Client: This site on Elongin-B mixes exposed nonpolar side chains and proline-rich loops with charged and polar groups. How does a minibinder cover the greasy parts without leaving the polar ones stripped of water and unpaired?

The target sequence is MDVFLMIRRHKTTIFTDAKESSTVFELKRIVEGILKRPPEEQRLYKDDQLLDDGKTLGECGFTSQTARPQAPATVGLAFRADDTFEALRIEPFSSPPELPDVMKPQDSGGSANEQAVQ

The starting binder is QSPYEQILELFNQIIDDLEEKLRGSDVPEEQVRQLVRMWRALAREYAAIAGRKLRRGETKLSPREIARLFKEWVIRSFFPDNEEIQRLLRQ

Here is the predicted structure of the unmutated complex.
């Protein structure tokens, strides 16, 4: 099962997909490929909770139902300076744009969205 | 060609164009590939939803109008507050 993520630090955002069965360490390798910082200099977070390298993304609470392409789940990222990790800090950005109504899943009476007979 | 197929074809053309523009930018190549994979997945999901609404008469928008909404949503969602990249993608 695929999960869709935003990995965010300060003003930086990385979009990626991963398997629900992937480990946090494997996600750090993806970050390394893009931002050129090795996993030992990274901390990944769900909300304020530090994630353990050996846990899967699913064990951390990232599921294909909650981490969707239209609404990726956020993974916080902090880097280590020479001797200490910085505090987790993610710059807010503008309100996300609203999905156009024509693309929203059916949200009213089922009679309008029935496609059962073909 | 079904409404779904019409819309998806237009969405994929938009994605191809966005990909080409990003390859000329400072966005890392690896990020471009990841974004395109995500956009292809969105295109399938949203074209199915929009195609069903068009078939059922729940919208008066044409496939081309639906595609313009998709493009703008993608640009704003995946490059928030990045006016330089947004301008590039809107050319």

Consultant: Keep in mind that the structures and binding changes are all computed, with none measured. The binder mainly uses helices 2 and 3 and neighboring loops. Every mutation is in the binder, and each design is built on and compared with the running best.

Client: What does E30->D + Q31->Y + F78->L do?

Consultant: It is predicted to be strongly deleterious. Originally, Q31 in helix 2 hydrogen-bonds to the backbone of target F15, F78 in helix 3 rests against that residue, and E30 grazes target G33 and I34. The variant cannot be placed reliably, so the cause is unresolved.

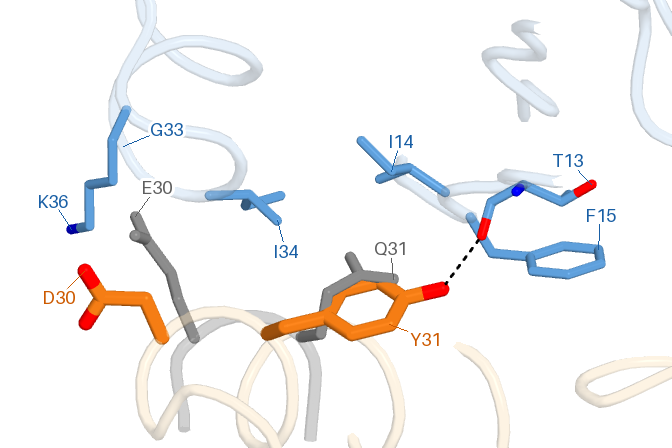
Q31->Y + E30->D near target I14, F15 and I34, with old side chains gray, new ones orange and target residues blue. Only one of the repeated predictions is pictured each time, with dashes for its possible hydrogen bonds; the text follows the consensus of the predictions, so the two can differ.

Client: And M38->F + E58->L?

Consultant: This pair is predicted to be beneficial and becomes the running best. In helix 2, M38 touches target F4 and F15; phenylalanine also reaches target T16, P69 and P72. The broad ring probably fills the space between strands and loop better. L58, in a loop, only brushes target Q106, though its contribution is not isolated.

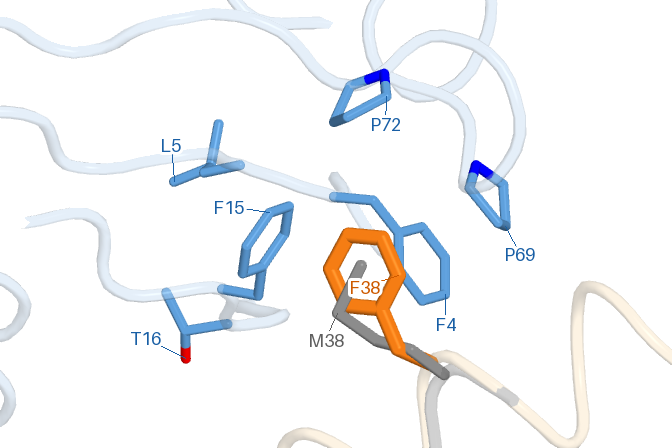
M38->F among target F4, F15, T16, P69 and P72.

Client: What about F38->M + I49->V?

Consultant: The prediction is deleterious. Methionine gives up target T16, P69 and P72, consistent with the ring mattering. Farther along helix 2, the smaller V49 keeps target M103 but trades P105 for K104, and may share the blame.

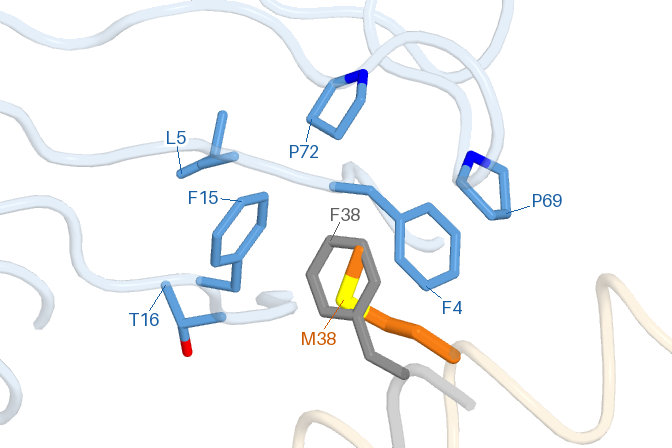
F38->M beside target F4, F15 and P69.

Client: How does F38->E + L61->K + F78->G fare?

Consultant: It is predicted to be severely deleterious, with no dependable bound arrangement. The rings against target F15 disappear, and a loop leucine against target V102 becomes charged. Burying charge on nonpolar surfaces is costly, which may be part of the explanation.

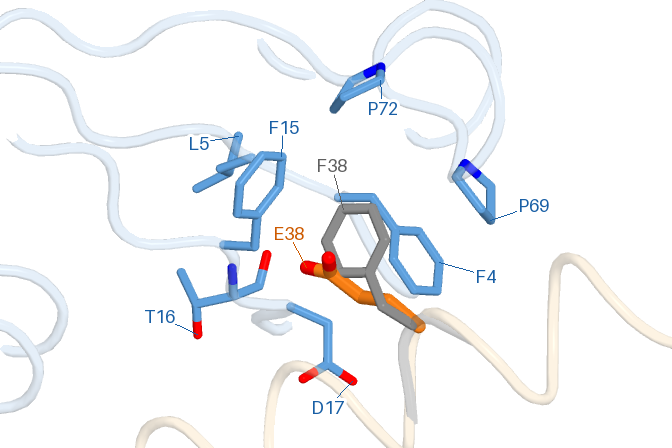
F38->E laid onto the earlier design's pose, near target F4, F15 and P69.

Client: What happens in helix 3 with W73->I + S77->F?

Consultant: The predicted effect is neutral, so neither is kept. I73 retains target L99 and P100 and exchanges P97 for M103. F77 settles against target F15, which serine only skims. Binder F11 and F70 lose target M103, so gains and losses may cancel.

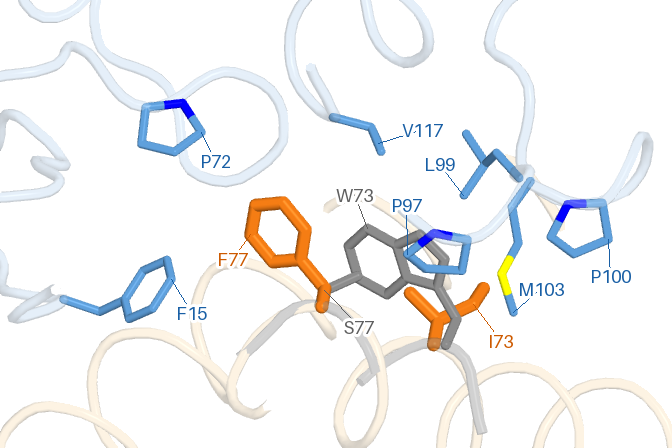
W73->I + S77->F near target F15, P97, L99, P100 and M103.

Client: And A41->E + L42->V + F78->K?

Consultant: That is predicted to be deleterious. All three keep their target neighbors, so lost contacts do not explain it. Plausibly, glutamate beside target F4 and P69 and lysine beside F15 shed water without finding a countercharge. Valine also suits helices less well than leucine.

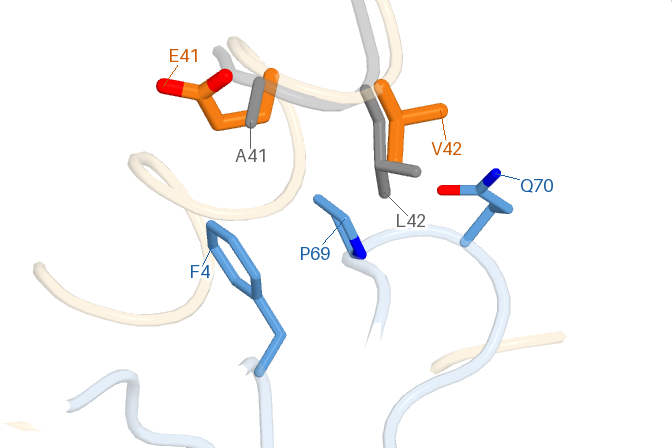
L42->V + A41->E beside target F4, P69 and Q70.

Client: What of Q34->R + A48->E + W73->Y?

Consultant: Predicted to be beneficial, all three enter the running best. R34 in helix 2 keeps glutamine's hydrogen bond to target T16, adding contact with I30 and a salt bridge to D17. Y73 retains target P97, L99 and P100 and adds E98. Position 48 makes no lasting contact either way. The new charge pair may help, but its effect is not isolated.

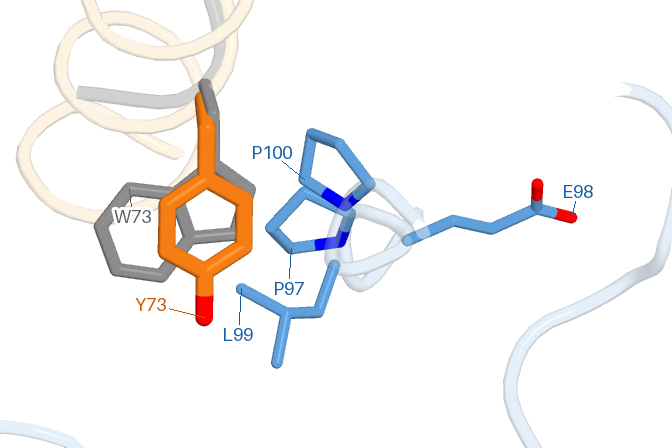
W73->Y along target P97, E98, L99 and P100.

Client: How about R34->W + K53->N + P80->F?

Consultant: This design is predicted to be deleterious. W34 lies against target T16, D17, I30 and I34 but loses arginine's hydrogen bond and salt bridge, suggesting that bulk cannot replace polar pairing there. N53 still bonds to target backbone, and F80 touches target F93 as proline does.

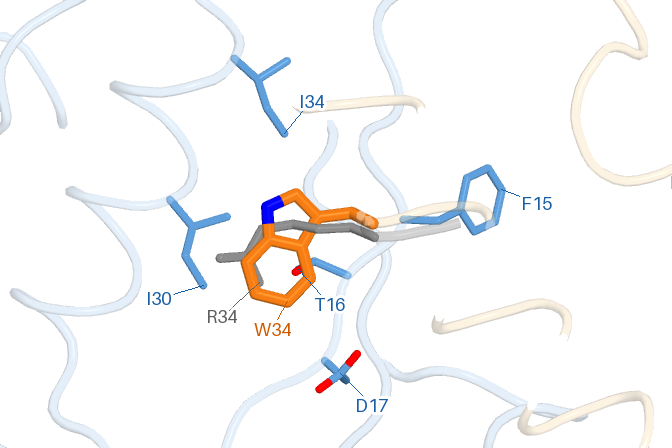
R34->W near target T16, D17, I30 and I34.

Client: And L42->Y + K53->E + S77->E?

Consultant: A strongly deleterious effect is predicted. Y42 keeps target P69 but loses Q70, perhaps fitting poorly. E53 in helix 2 lacks lysine's hydrogen bonds to the backbone of target D101 and K104, and may be repelled by the acidic D101. E77 brings a charge against target P97.

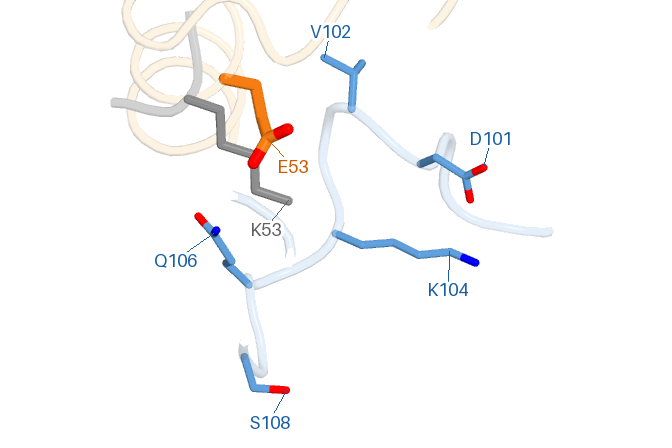
K53->E beside target D101, V102 and K104.

Client: What comes of F38->P + P80->E?

Consultant: It is predicted to be highly deleterious. Of the ring's target partners, proline retains only F4, and it probably distorts helix 2 because it cannot donate a backbone hydrogen bond. In the loop, E80 keeps target F93 and gains a bond to the S94 backbone, apparently without compensating.

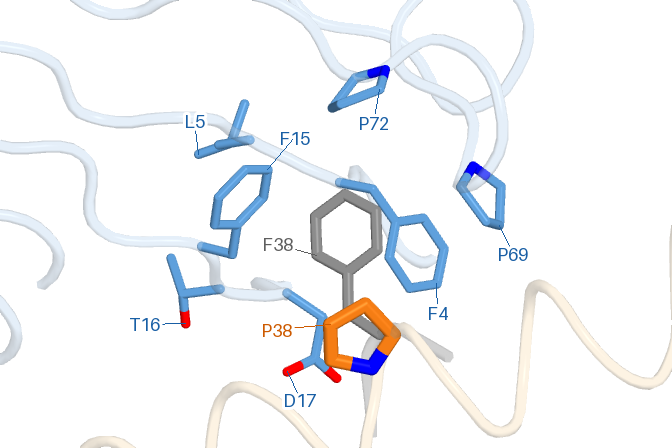
F38->P among target F4, F15, P69 and P72.

Client: What about Y46->R + Y73->T + F78->R?

Consultant: Together they are predicted to be deleterious. R46 in helix 2 gains a hydrogen bond to target Q70 but loses L99. T73 reaches only target P100, and R78 sets a charge against target F15. Poorer nonpolar coverage is a likely cause.

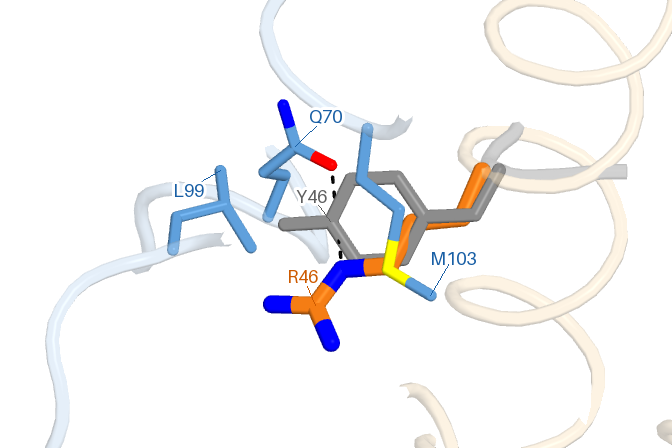
Y46->R near target Q70, L99 and M103.

Client: And Y46->M + D81->E?

Consultant: These are predicted to be neutral and are not carried forward. M46 loses target Q70 but still covers L99 and M103, suggesting that an aromatic ring is optional here. In the loop, E81 preserves aspartate's hydrogen bonds to target S94.

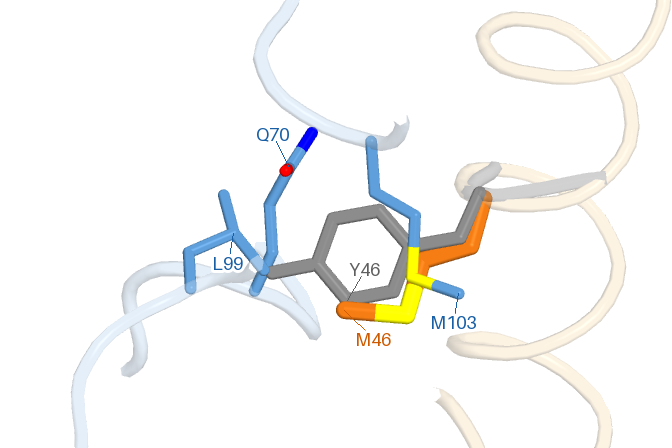
Y46->M near target Q70, L99 and M103.

Client: How does F38->M + S77->A + D81->E compare?

Consultant: It comes out deleterious in the prediction. A77 touches target P97 and E81 still bonds to target S94, but M38 loses target P69 and P72. As with the earlier return to methionine, the missing ring is the likeliest cause.

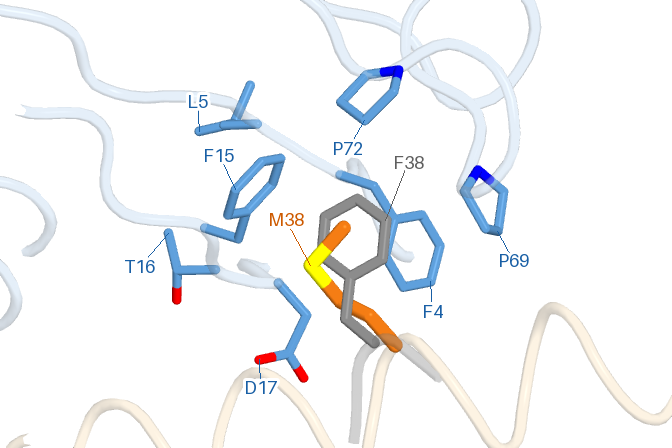
F38->M among target F4, F15, T16, P69 and P72.

Client: What does Y73->T + R76->W + S77->Y give?

Consultant: A neutral prediction, leaving the running best unchanged. T73 largely withdraws from the target stretch between P97 and P100. W76 takes over arginine's contact with target P97, and Y77 joins it there. These rings may offset the one removed, or position 73 may simply be tolerant.

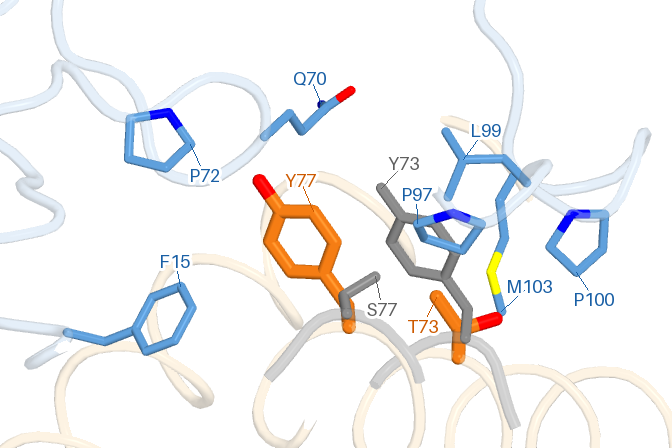
Y73->T + S77->Y near target F15, P97, L99 and P100.

Client: And Y46->H + F70->L + D81->H?

Consultant: The combination is predicted to be deleterious. H46 keeps tyrosine's target neighbors, though it is smaller and more polar, and L70 in helix 3 still meets target M103. H81 abandons the hydrogen bonds to target S94 and touches target K11 instead. Either the added polarity or the lost bonds could matter.

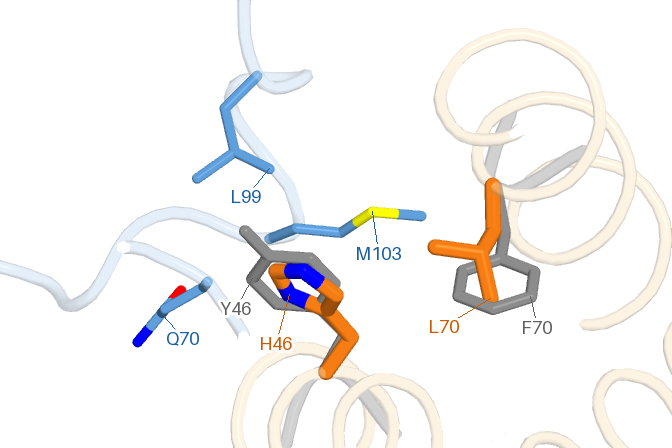
Y46->H + F70->L beside target Q70, L99 and M103.

Client: What about E45->S + E48->A + Y73->W?

Consultant: This is predicted to be neutral and is not adopted. In helix 2, S45 replaces a salt bridge to target R68 with a hydrogen bond to target Q70. W73 loses target E98, and position 48 still has no stable partner. Since undoing the mutations at 48 and 73 seems to cost little, R34 may explain the earlier gain, although S45 clouds that comparison.

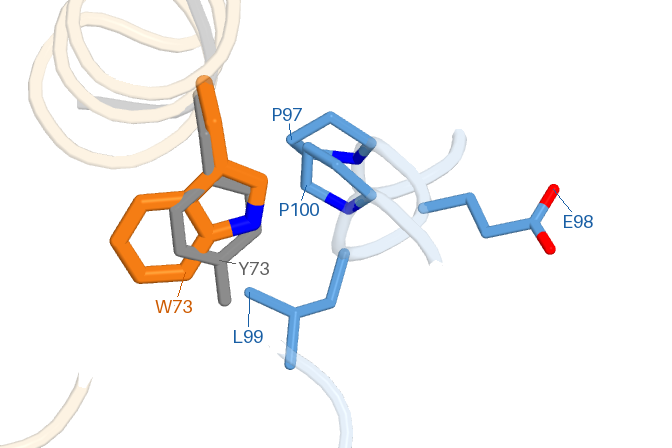
Y73->W along target P97, E98, L99 and P100.

Client: How does Y46->L + K53->G + S77->A fare?

Consultant: It is predicted to be beneficial and becomes the running best. L46 keeps target Q70, L99 and M103, while A77, like serine, only skims target F15 and P97. G53 loses lysine's backbone hydrogen bonds and its contact with target V102. The contacts do not explain the gain, though leucine and alanine may help by favoring helices.

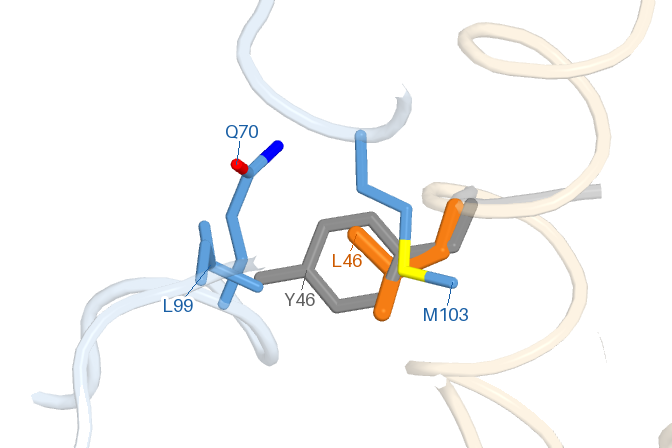
Y46->L near target Q70, L99 and M103.

Client: And L42->N + R76->M + D81->P?

Consultant: That design is predicted to be strongly deleterious. N42 stays against target P69 and Q70 and adds hydrogen bonds to both, M76 retains target P97, and P81 loses the bond to target S94. The new bonds may not repay the cost of burying an amide, and proline may reshape the loop.

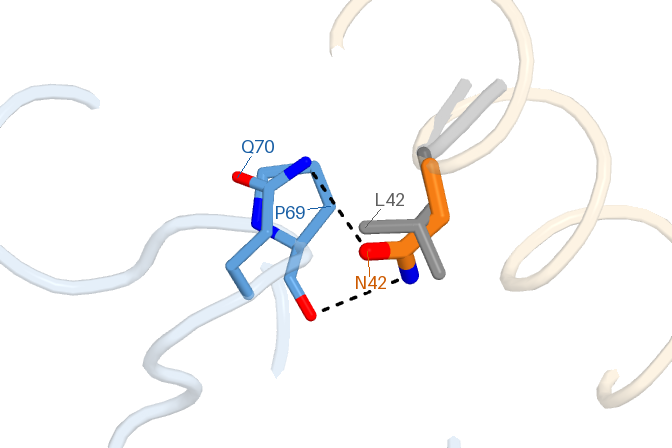
L42->N beside target P69 and Q70.

Client: Which design is best overall?

Consultant: The one carrying Q34->R + M38->F + Y46->L + A48->E + K53->G + E58->L + W73->Y + S77->A. It is predicted to bind far better than the start, with a confidently modelled interface.

Its sequence is QSPYEQILELFNQIIDDLEEKLRGSDVPEEQVRRLVRFWRALARELAEIAGRGLRRGLTKLSPREIARLFKEYVIRAFFPDNEEIQRLLRQ

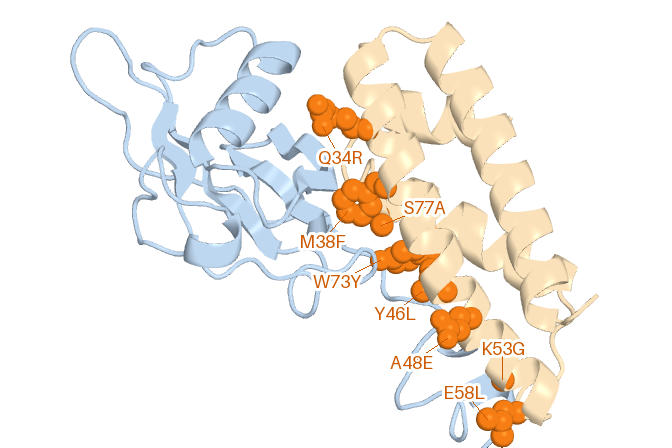
The whole final complex, with the target pale blue, the binder pale orange and side chains that differ from the start as orange spheres.

Client: So what does this target want from a binder?

Consultant: The predictions favor a nonpolar center with polar partners around it, although mutations made together leave individual roles uncertain. The best-supported choice is phenylalanine at binder position 38, spanning target F4, F15, P69 and P72. Around it, they favor L42 against target P69 and Q70, F78 against target F15, and a hydrophobic residue such as leucine at 46, over target L99 and M103.

At the edges, they favor arginine at 34, hydrogen-bonded to target T16, and an acidic residue at 81, bonded to target S94. In the final model, the salt bridge to target D17 comes from binder R37 rather than R34. Binder positions 73 and 77 accept varied side chains, and lysine at 53 is dispensable.

The predictions argue against charge at 38 or 78, proline at 38, and polar replacements for L42, even where these add hydrogen bonds.